Engineer: The target is a bacterial cupin, possibly a single domain of it: MSTVMKKSFDNPDEVRAPDKANVSVCDLGGIAAAKLVLQPGWSWETCVKPMVGGESCQAKHVGTVISGQMAAKHNDGTEQVFGPGDVYVIEPGHNGWVVGNEEVIAFEFNSTAAQTYAKTD

The starting binder is an antibody Fv: VH: EVQLQQSGPGLVKPSQTLSLTCAISGDSINALYVRWNWIRQSPSRGLEWLGRTVIYEETTNDYAVSVKSRITINPDTSKNQFSLQLNSVTPEDTAVYYCARARVTKRDDDWSHYLDVWGQGTMVTVSS VL: QAVVTQPASVSGSPGQSITISCTGTSSDTRLMDYASWYQQHPGKAPKLIIYEADERASGISYRFSGSKSGNTASLTISGLQAEDEANYYCSSYDGVWSFGGGTKVTVL

Folding the sequences together gives this model.
Amino acid sequence: MSTVMKKSFDNPDEVRAPDKANVSVCDLGGIAAAKLVLQPGWSWETCVKPMVGGESCQAKHVGTVISGQMAAKHNDGTEQVFGPGDVYVIEPGHNGWVVGNEEVIAFEFNSTAAQTYAKTD
Amino acid sequence: EVQLQQSGPGLVKPSQTLSLTCAISGDSINALYVRWNWIRQSPSRGLEWLGRTVIYEETTNDYAVSVKSRITINPDTSKNQFSLQLNSVTPEDTAVYYCARARVTKRDDDWSHYLDVWGQGTMVTVSS
Amino acid sequence: QAVVTQPASVSGSPGQSITISCTGTSSDTRLMDYASWYQQHPGKAPKLIIYEADERASGISYRFSGSKSGNTASLTISGLQAEDEANYYCSSYDGVWSFGGGTKVTVL
């Protein structure tokens, strides 16, 4: 197919808006990309766990923060705060939340969320 | 209109694996705030929840303790369906098997769950 | 031990009102705030009629109503009709689904 492909999060393949979040997904033919917009007060425990169940998020996240601050804490006790310009890998078995009163914007690539939402029926 | 259509054999021999499929129309298996369940009904046990699968960022499965060692539920997003496999069946597994959609709705500071769409049911007899 | 309990049967004449109780065995009465009720005719799948203790499912007659008091949810069928003859199940959810034993409603 195309060897140089472009899409825009302004015209995404899919948008998902769970509680306090907006996730725009672009499918790039084997690469899935997502733009996450997380409101203050968002956390996996309060906004996602009620929908999916379980004790912690089992998705792997790979991405970068554009604005705002967010944190993740893994079940092994490791905790980090991510701000603009930081790149991250968050392994399965974690919780995450928005830090402070500012909206978080992040981009993720080939994450579980991006790949799941990009798949079409 | 959301409909759940079940398929699979109605007769299974003891010690074998019971396999059923639930096809979803009018909704997506990865829709937000839904969970996909298997439930069975027998005269001796009544309605009995077996387990569920949920698809969001990844697949999350939860199984009833009573069948946890023998059950597998698999979603198939490309076919918009989910399956039930129950291993090592005995005559006590004879029942009508239903798939069902659960809704998850936020209410004040808590969450409600209810099974709003059910498949037609599949009678499965475990017998030699 | 059952998580929720129901009477085995209830009967009424056409036009009467009947009430089916569903009592939780947990000391946490909030579980019954989200009780749901299912109607099942012979040979058919269960059908949701009431959720969140008192919310009527889409397309369900106003003759069906639900309420909750303490650890007991109640389903009331007013203006009883022959088509209401069925089994009725209550359920609760606390991470797993639990169903009552069912109540056979007979229309005399």

Where does it sit?

Analyst: It covers target residues R16 to D19, a largely nonpolar helical patch at V48, P50, M51 and V52, and an area around Q58, A59, A113, T116 and Y117. Target residues have no prefix, while H: and L: mark the binder's heavy and light chains, each numbered sequentially. All structures and binding changes here are predictions, not measurements.

Engineer: Is the variant with H:Y56Q and H:V104L worse at binding than our baseline, the starting design?

Analyst: Yes, it is predicted to be far worse, with no reliable pose. H:Y56 in CDR-H2 lies against P18, V48, M51, V52 and Y117, whereas H:V104 in CDR-H3 only grazes P50 and M51. Polar glutamine probably suits that greasy surface poorly, though the trial doesn't separate the edits.

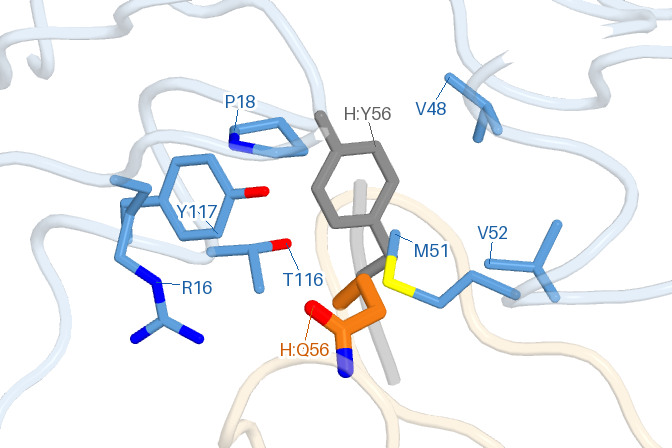
H:Y56Q is overlaid on the earlier pose near P18, M51 and Y117, with the old side chain gray, the new one orange and target residues blue. Here and below, any dashes link polar atoms that lie close in one sampled model; the discussion ignores those that don't recur across predictions.

Engineer: Suppose H:E58Y and H:T60S are present. Is it a poorer binder?

Analyst: No, a better one in the predictions, and both CDR-H2 edits enter the baseline. The glutamate contacts Q58, A59 and T112; tyrosine trades T112 for V52 and hydrogen-bonds to the Q58 backbone. Serine turns threonine's faint touch on V52 into packing and a backbone hydrogen bond. Either edit could supply the gain.

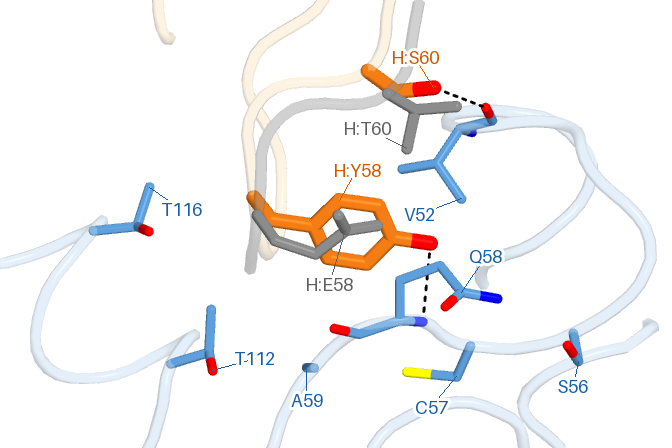
H:E58Y and H:T60S are shown with V52, Q58, A59 and T112.

Engineer: Does H:Y33Q with H:E57R strengthen or weaken the complex?

Analyst: The pair is predicted to weaken it greatly, leaving its placement uncertain. H:Y33 in CDR-H1 rests on P18 and M51 and hydrogen-bonds to the D19 backbone. H:E57 in CDR-H2 meets V48 and A113, and its backbone bonds to T116. Disturbing either could be responsible.

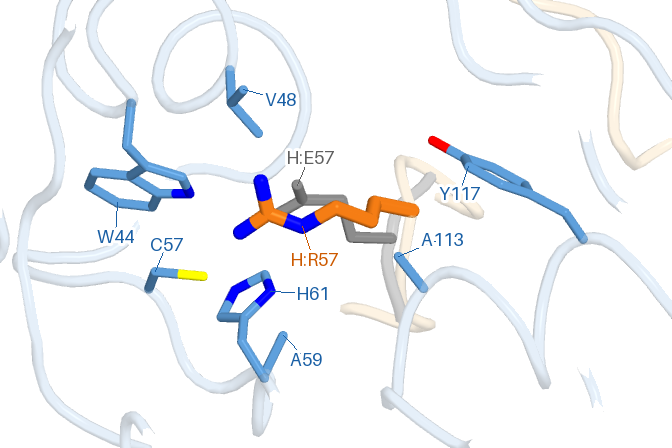
H:E57R is overlaid on the earlier pose near V48, H61 and A113.

Engineer: I'm worried H:L32F might wreck binding. Should I be?

Analyst: Yes, binding is predicted to worsen sharply. This CDR-H1 leucine fits against R16, A17 and P18. A rigid ring may fit less well, but there is no dependable pose to show how.

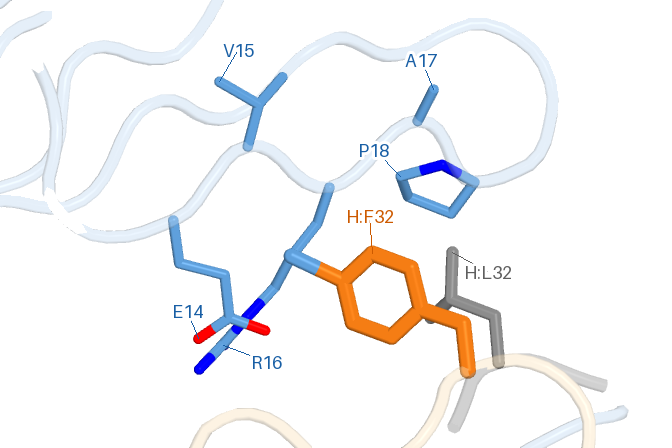
H:L32F is shown with R16, A17 and P18.

Engineer: Can I order H:E57L without worrying about losing binding?

Analyst: No, expect a large drop. Glutamate contacts V48, A113 and T116, while the leucine variant cannot be placed confidently. Branching or lost polarity may matter, but the contacts don't settle it.

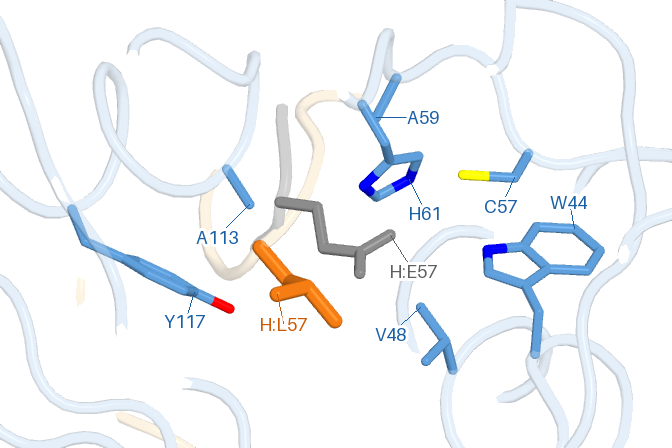
H:E57L is overlaid on the earlier pose beside V48, A59 and A113.

Engineer: Is the variant with H:A31L and H:L32W worse than the baseline?

Analyst: Yes, its computed binding is much worse, and its pose is unresolved. In CDR-H1, H:A31 just brushes R16, and H:L32 lies along R16 to P18. The result echoes the phenylalanine trial, although either enlargement could contribute.

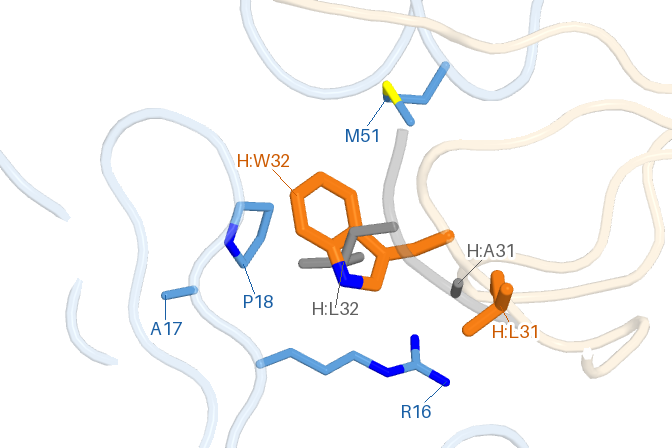
H:A31L and H:L32W are shown with R16, P18 and M51.

Engineer: Suppose we have H:R35Q. Does binding get poorer?

Analyst: No, it is predicted to improve, so this CDR-H1 edit joins the baseline. Arginine touches M51 and hydrogen-bonds to the P50 and M51 backbones; glutamine keeps only the M51 bond. Elsewhere, H:W111 gains a hydrogen bond to the T46 backbone and H:H113 to the P50 backbone, while H:L32 loses A17. The smaller, neutral side chain may let CDR-H3 settle against the helix.

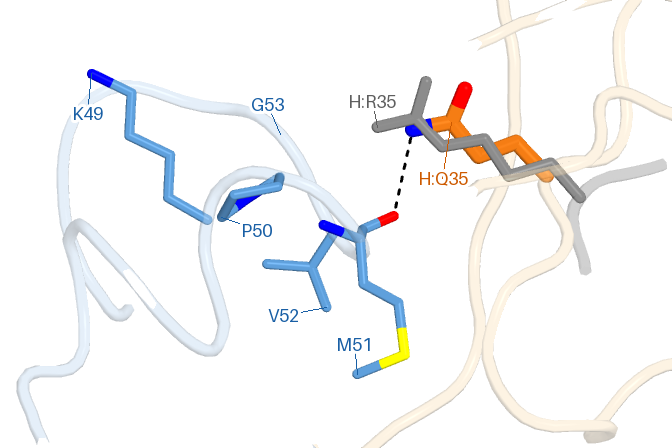
H:R35Q is shown with P50, M51 and V52.

Engineer: Does H:S28A with H:A102V strengthen or weaken the complex?

Analyst: Neither, as modelled, so the baseline stays. These CDR-H1 and CDR-H3 positions make no lasting target contact before or after. H:K106 moves away from the similarly charged K20, without evident benefit.

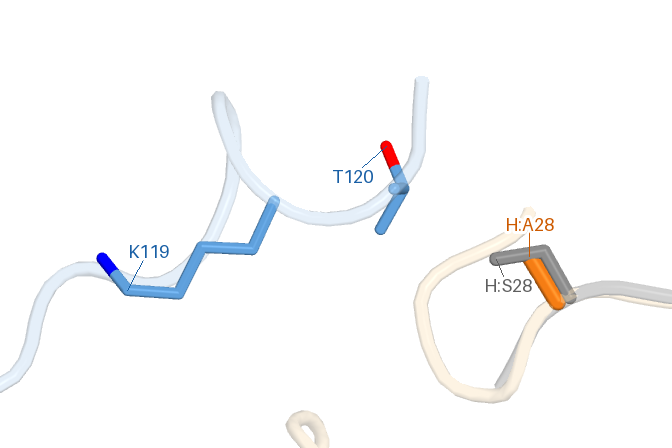
H:S28A is shown with K119 and T120.

Engineer: Should I worry that H:Y114R with H:L115F might ruin binding?

Analyst: No, predicted binding is about the same, and the pair isn't kept. Neither CDR-H3 position engages the target steadily in either form. Nearby, H:W111 picks up C47, while H:V104 loses its packing on M51 and H:K106 on D19.

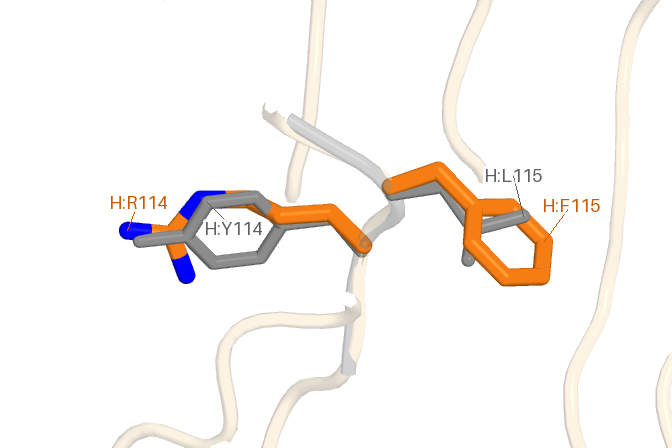
H:Y114R and H:L115F are shown with no target residue close enough to draw.

Engineer: Can I order H:T59V without losing binding?

Analyst: Yes, binding is expected to hold steady, though the edit isn't carried forward. Despite lying between CDR-H2 contact residues, neither threonine nor valine holds on to the target.

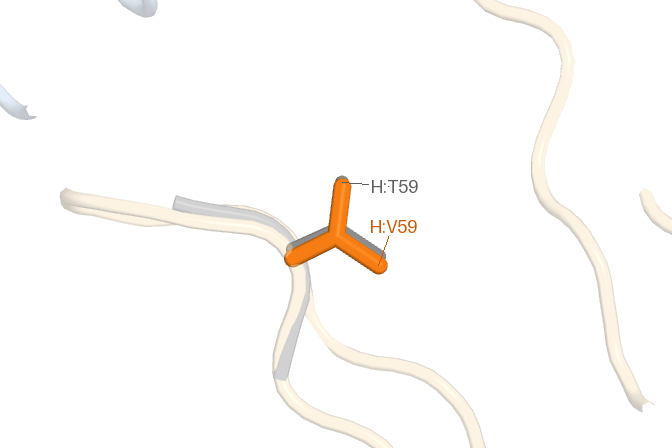
H:T59V is shown with no target residue in drawing range.

Engineer: Is H:N30G worse at binding than the baseline?

Analyst: No, it is computed to be equivalent, and asparagine stays. This CDR-H1 position hydrogen-bonds to R16 through its backbone, which glycine also does.

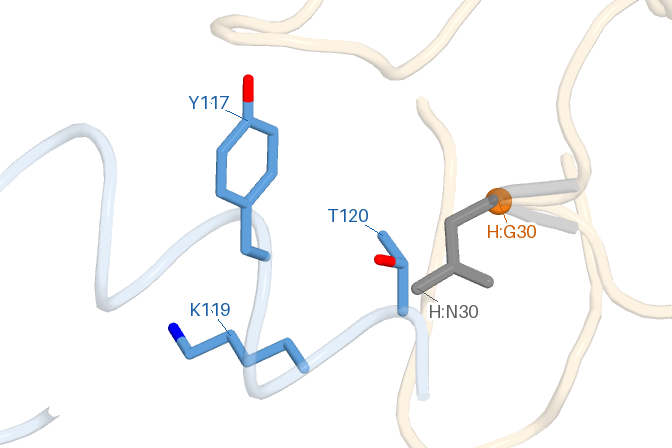
H:N30G is shown with Y117, K119 and T120.

Engineer: Suppose H:S112G is present. Is the binder poorer?

Analyst: No, it is predicted to be about as good, and the baseline stands. Neither residue makes a persistent target contact from this CDR-H3 position.

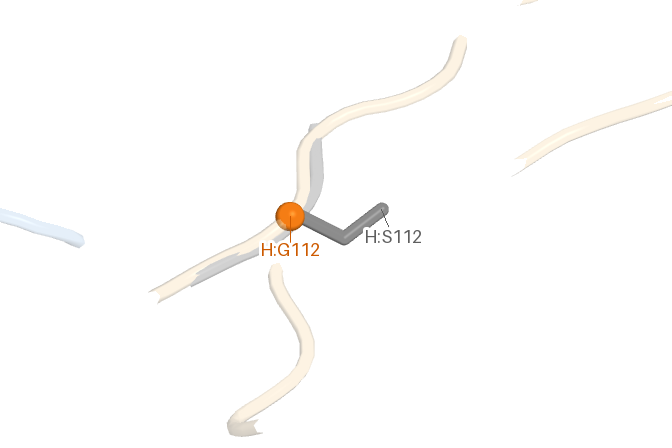
H:S112G is shown with no target residue near enough to include.

Engineer: Does H:I55N with H:H113M strengthen or weaken the complex?

Analyst: It weakens the modelled complex severely. Methionine loses histidine's hydrogen bond to the P50 backbone and merely skims that residue. In CDR-H2, isoleucine lightly touches R16 and T116, and asparagine only R16. The lost bond is a plausible cause, but isoleucine might also support its loop.

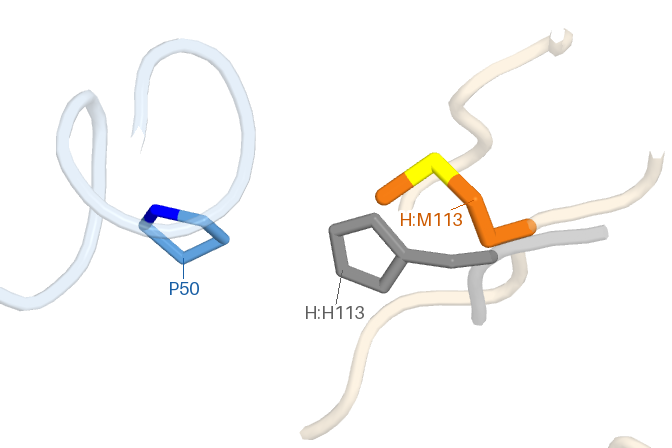
H:H113M is shown with P50.

Engineer: I'm worried about H:L32F with H:K106Q. Should I be?

Analyst: Yes, predicted binding is far worse. Phenylalanine keeps leucine's R16 and M51 contacts and adds P18, so the ring can be accommodated here. In CDR-H3, glutamine removes lysine's repulsion with K20 but also its salt bridge to D19. Since H:L32F also does badly alone, we can't pin the loss on that bridge.

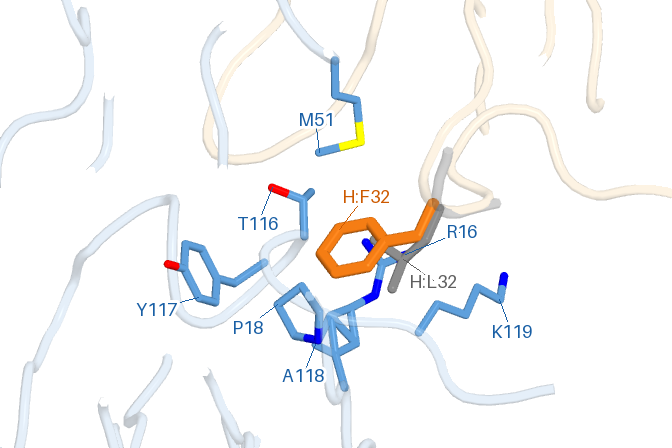
H:L32F is shown with R16, P18 and M51.

Engineer: Can I order H:L32K without risking binding?

Analyst: No, binding is expected to drop. Lysine gains a salt bridge to E14, but gives up leucine's M51 contact and puts positive charge beside R16. The H:N30 bond to R16 and H:Y33 packing on P18 also disappear. These costs apparently outweigh the bridge and other new contacts.

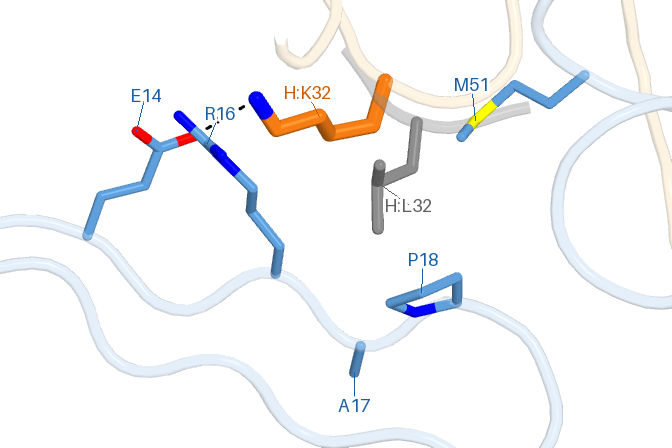
H:L32K is shown with E14, R16 and M51.

Engineer: Is H:Y56M worse than the baseline?

Analyst: No, it is predicted to be comparable, and tyrosine stays. Methionine retains P18, V48, M51 and V52 while losing Y117, and neighbouring H:E57 and H:Y58 gain contacts. This suggests that nonpolar bulk matters more here than an aromatic ring.

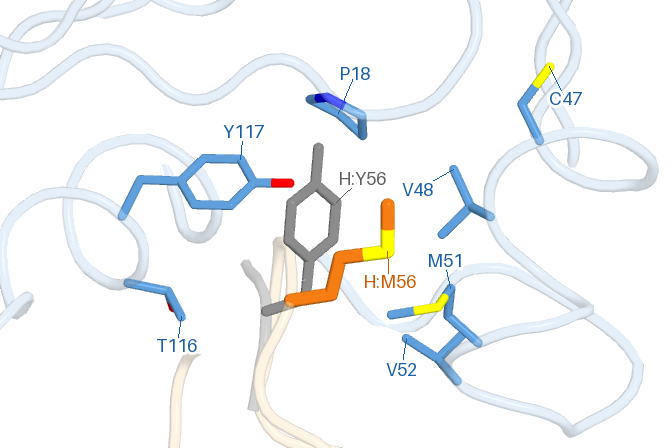
H:Y56M is shown with P18, V48, M51, V52 and Y117.

Engineer: Does L:T29D strengthen or weaken the complex?

Analyst: Neither, by the predictions, so it isn't adopted. This CDR-L1 position has no stable target contact with or without the charge.

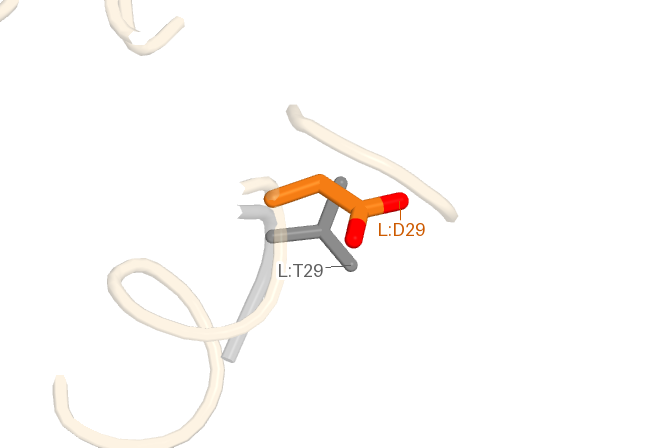
L:T29D is shown with no target residue close enough to appear.

Engineer: Which design is best overall?

Analyst: The one carrying H:E58Y, H:T60S and H:R35Q. It is predicted to bind far better than the start, with moderate confidence in its interface: VH: EVQLQQSGPGLVKPSQTLSLTCAISGDSINALYVQWNWIRQSPSRGLEWLGRTVIYEYTSNDYAVSVKSRITINPDTSKNQFSLQLNSVTPEDTAVYYCARARVTKRDDDWSHYLDVWGQGTMVTVSS VL: QAVVTQPASVSGSPGQSITISCTGTSSDTRLMDYASWYQQHPGKAPKLIIYEADERASGISYRFSGSKSGNTASLTISGLQAEDEANYYCSSYDGVWSFGGGTKVTVL

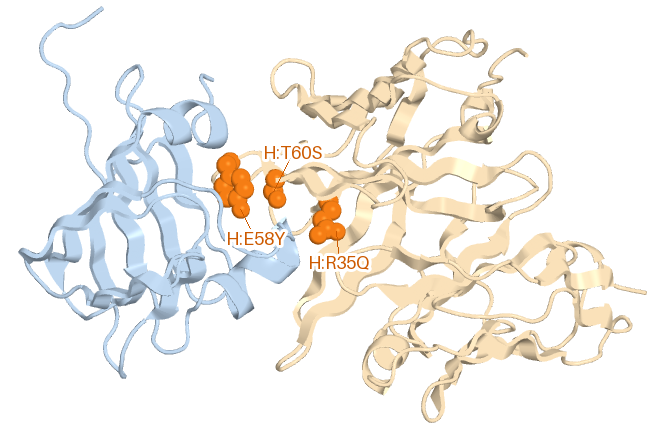
The final complex shows the target in pale blue, the binder in pale orange and side chains that differ from the start as orange spheres.

Engineer: What does this target want from a binder?

Analyst: The predictions favor heavy-chain packing on the nonpolar surface of P18, V48, M51 and V52: leucine at H:32, tyrosine at H:33, valine at H:54, and tyrosine or methionine at H:56. Around it, they favor side chains that hydrogen-bond to the target's backbone, namely H:Q35 and the pair H:Y58 and H:S60. Keep H:E57 too. H:W111 and H:H113 add backbone bonds and H:K106 pairs with D19, though no trial isolates their value, or that of H:Y33 or H:V54.

The predictions argue against phenylalanine or lysine at H:32 and leucine at H:57. H:L32W, H:Y33Q, H:Y56Q, H:E57R, H:K106Q and H:H113M are suspect, but only from paired edits. Edits confined to positions away from the interface leave predicted binding about where it is.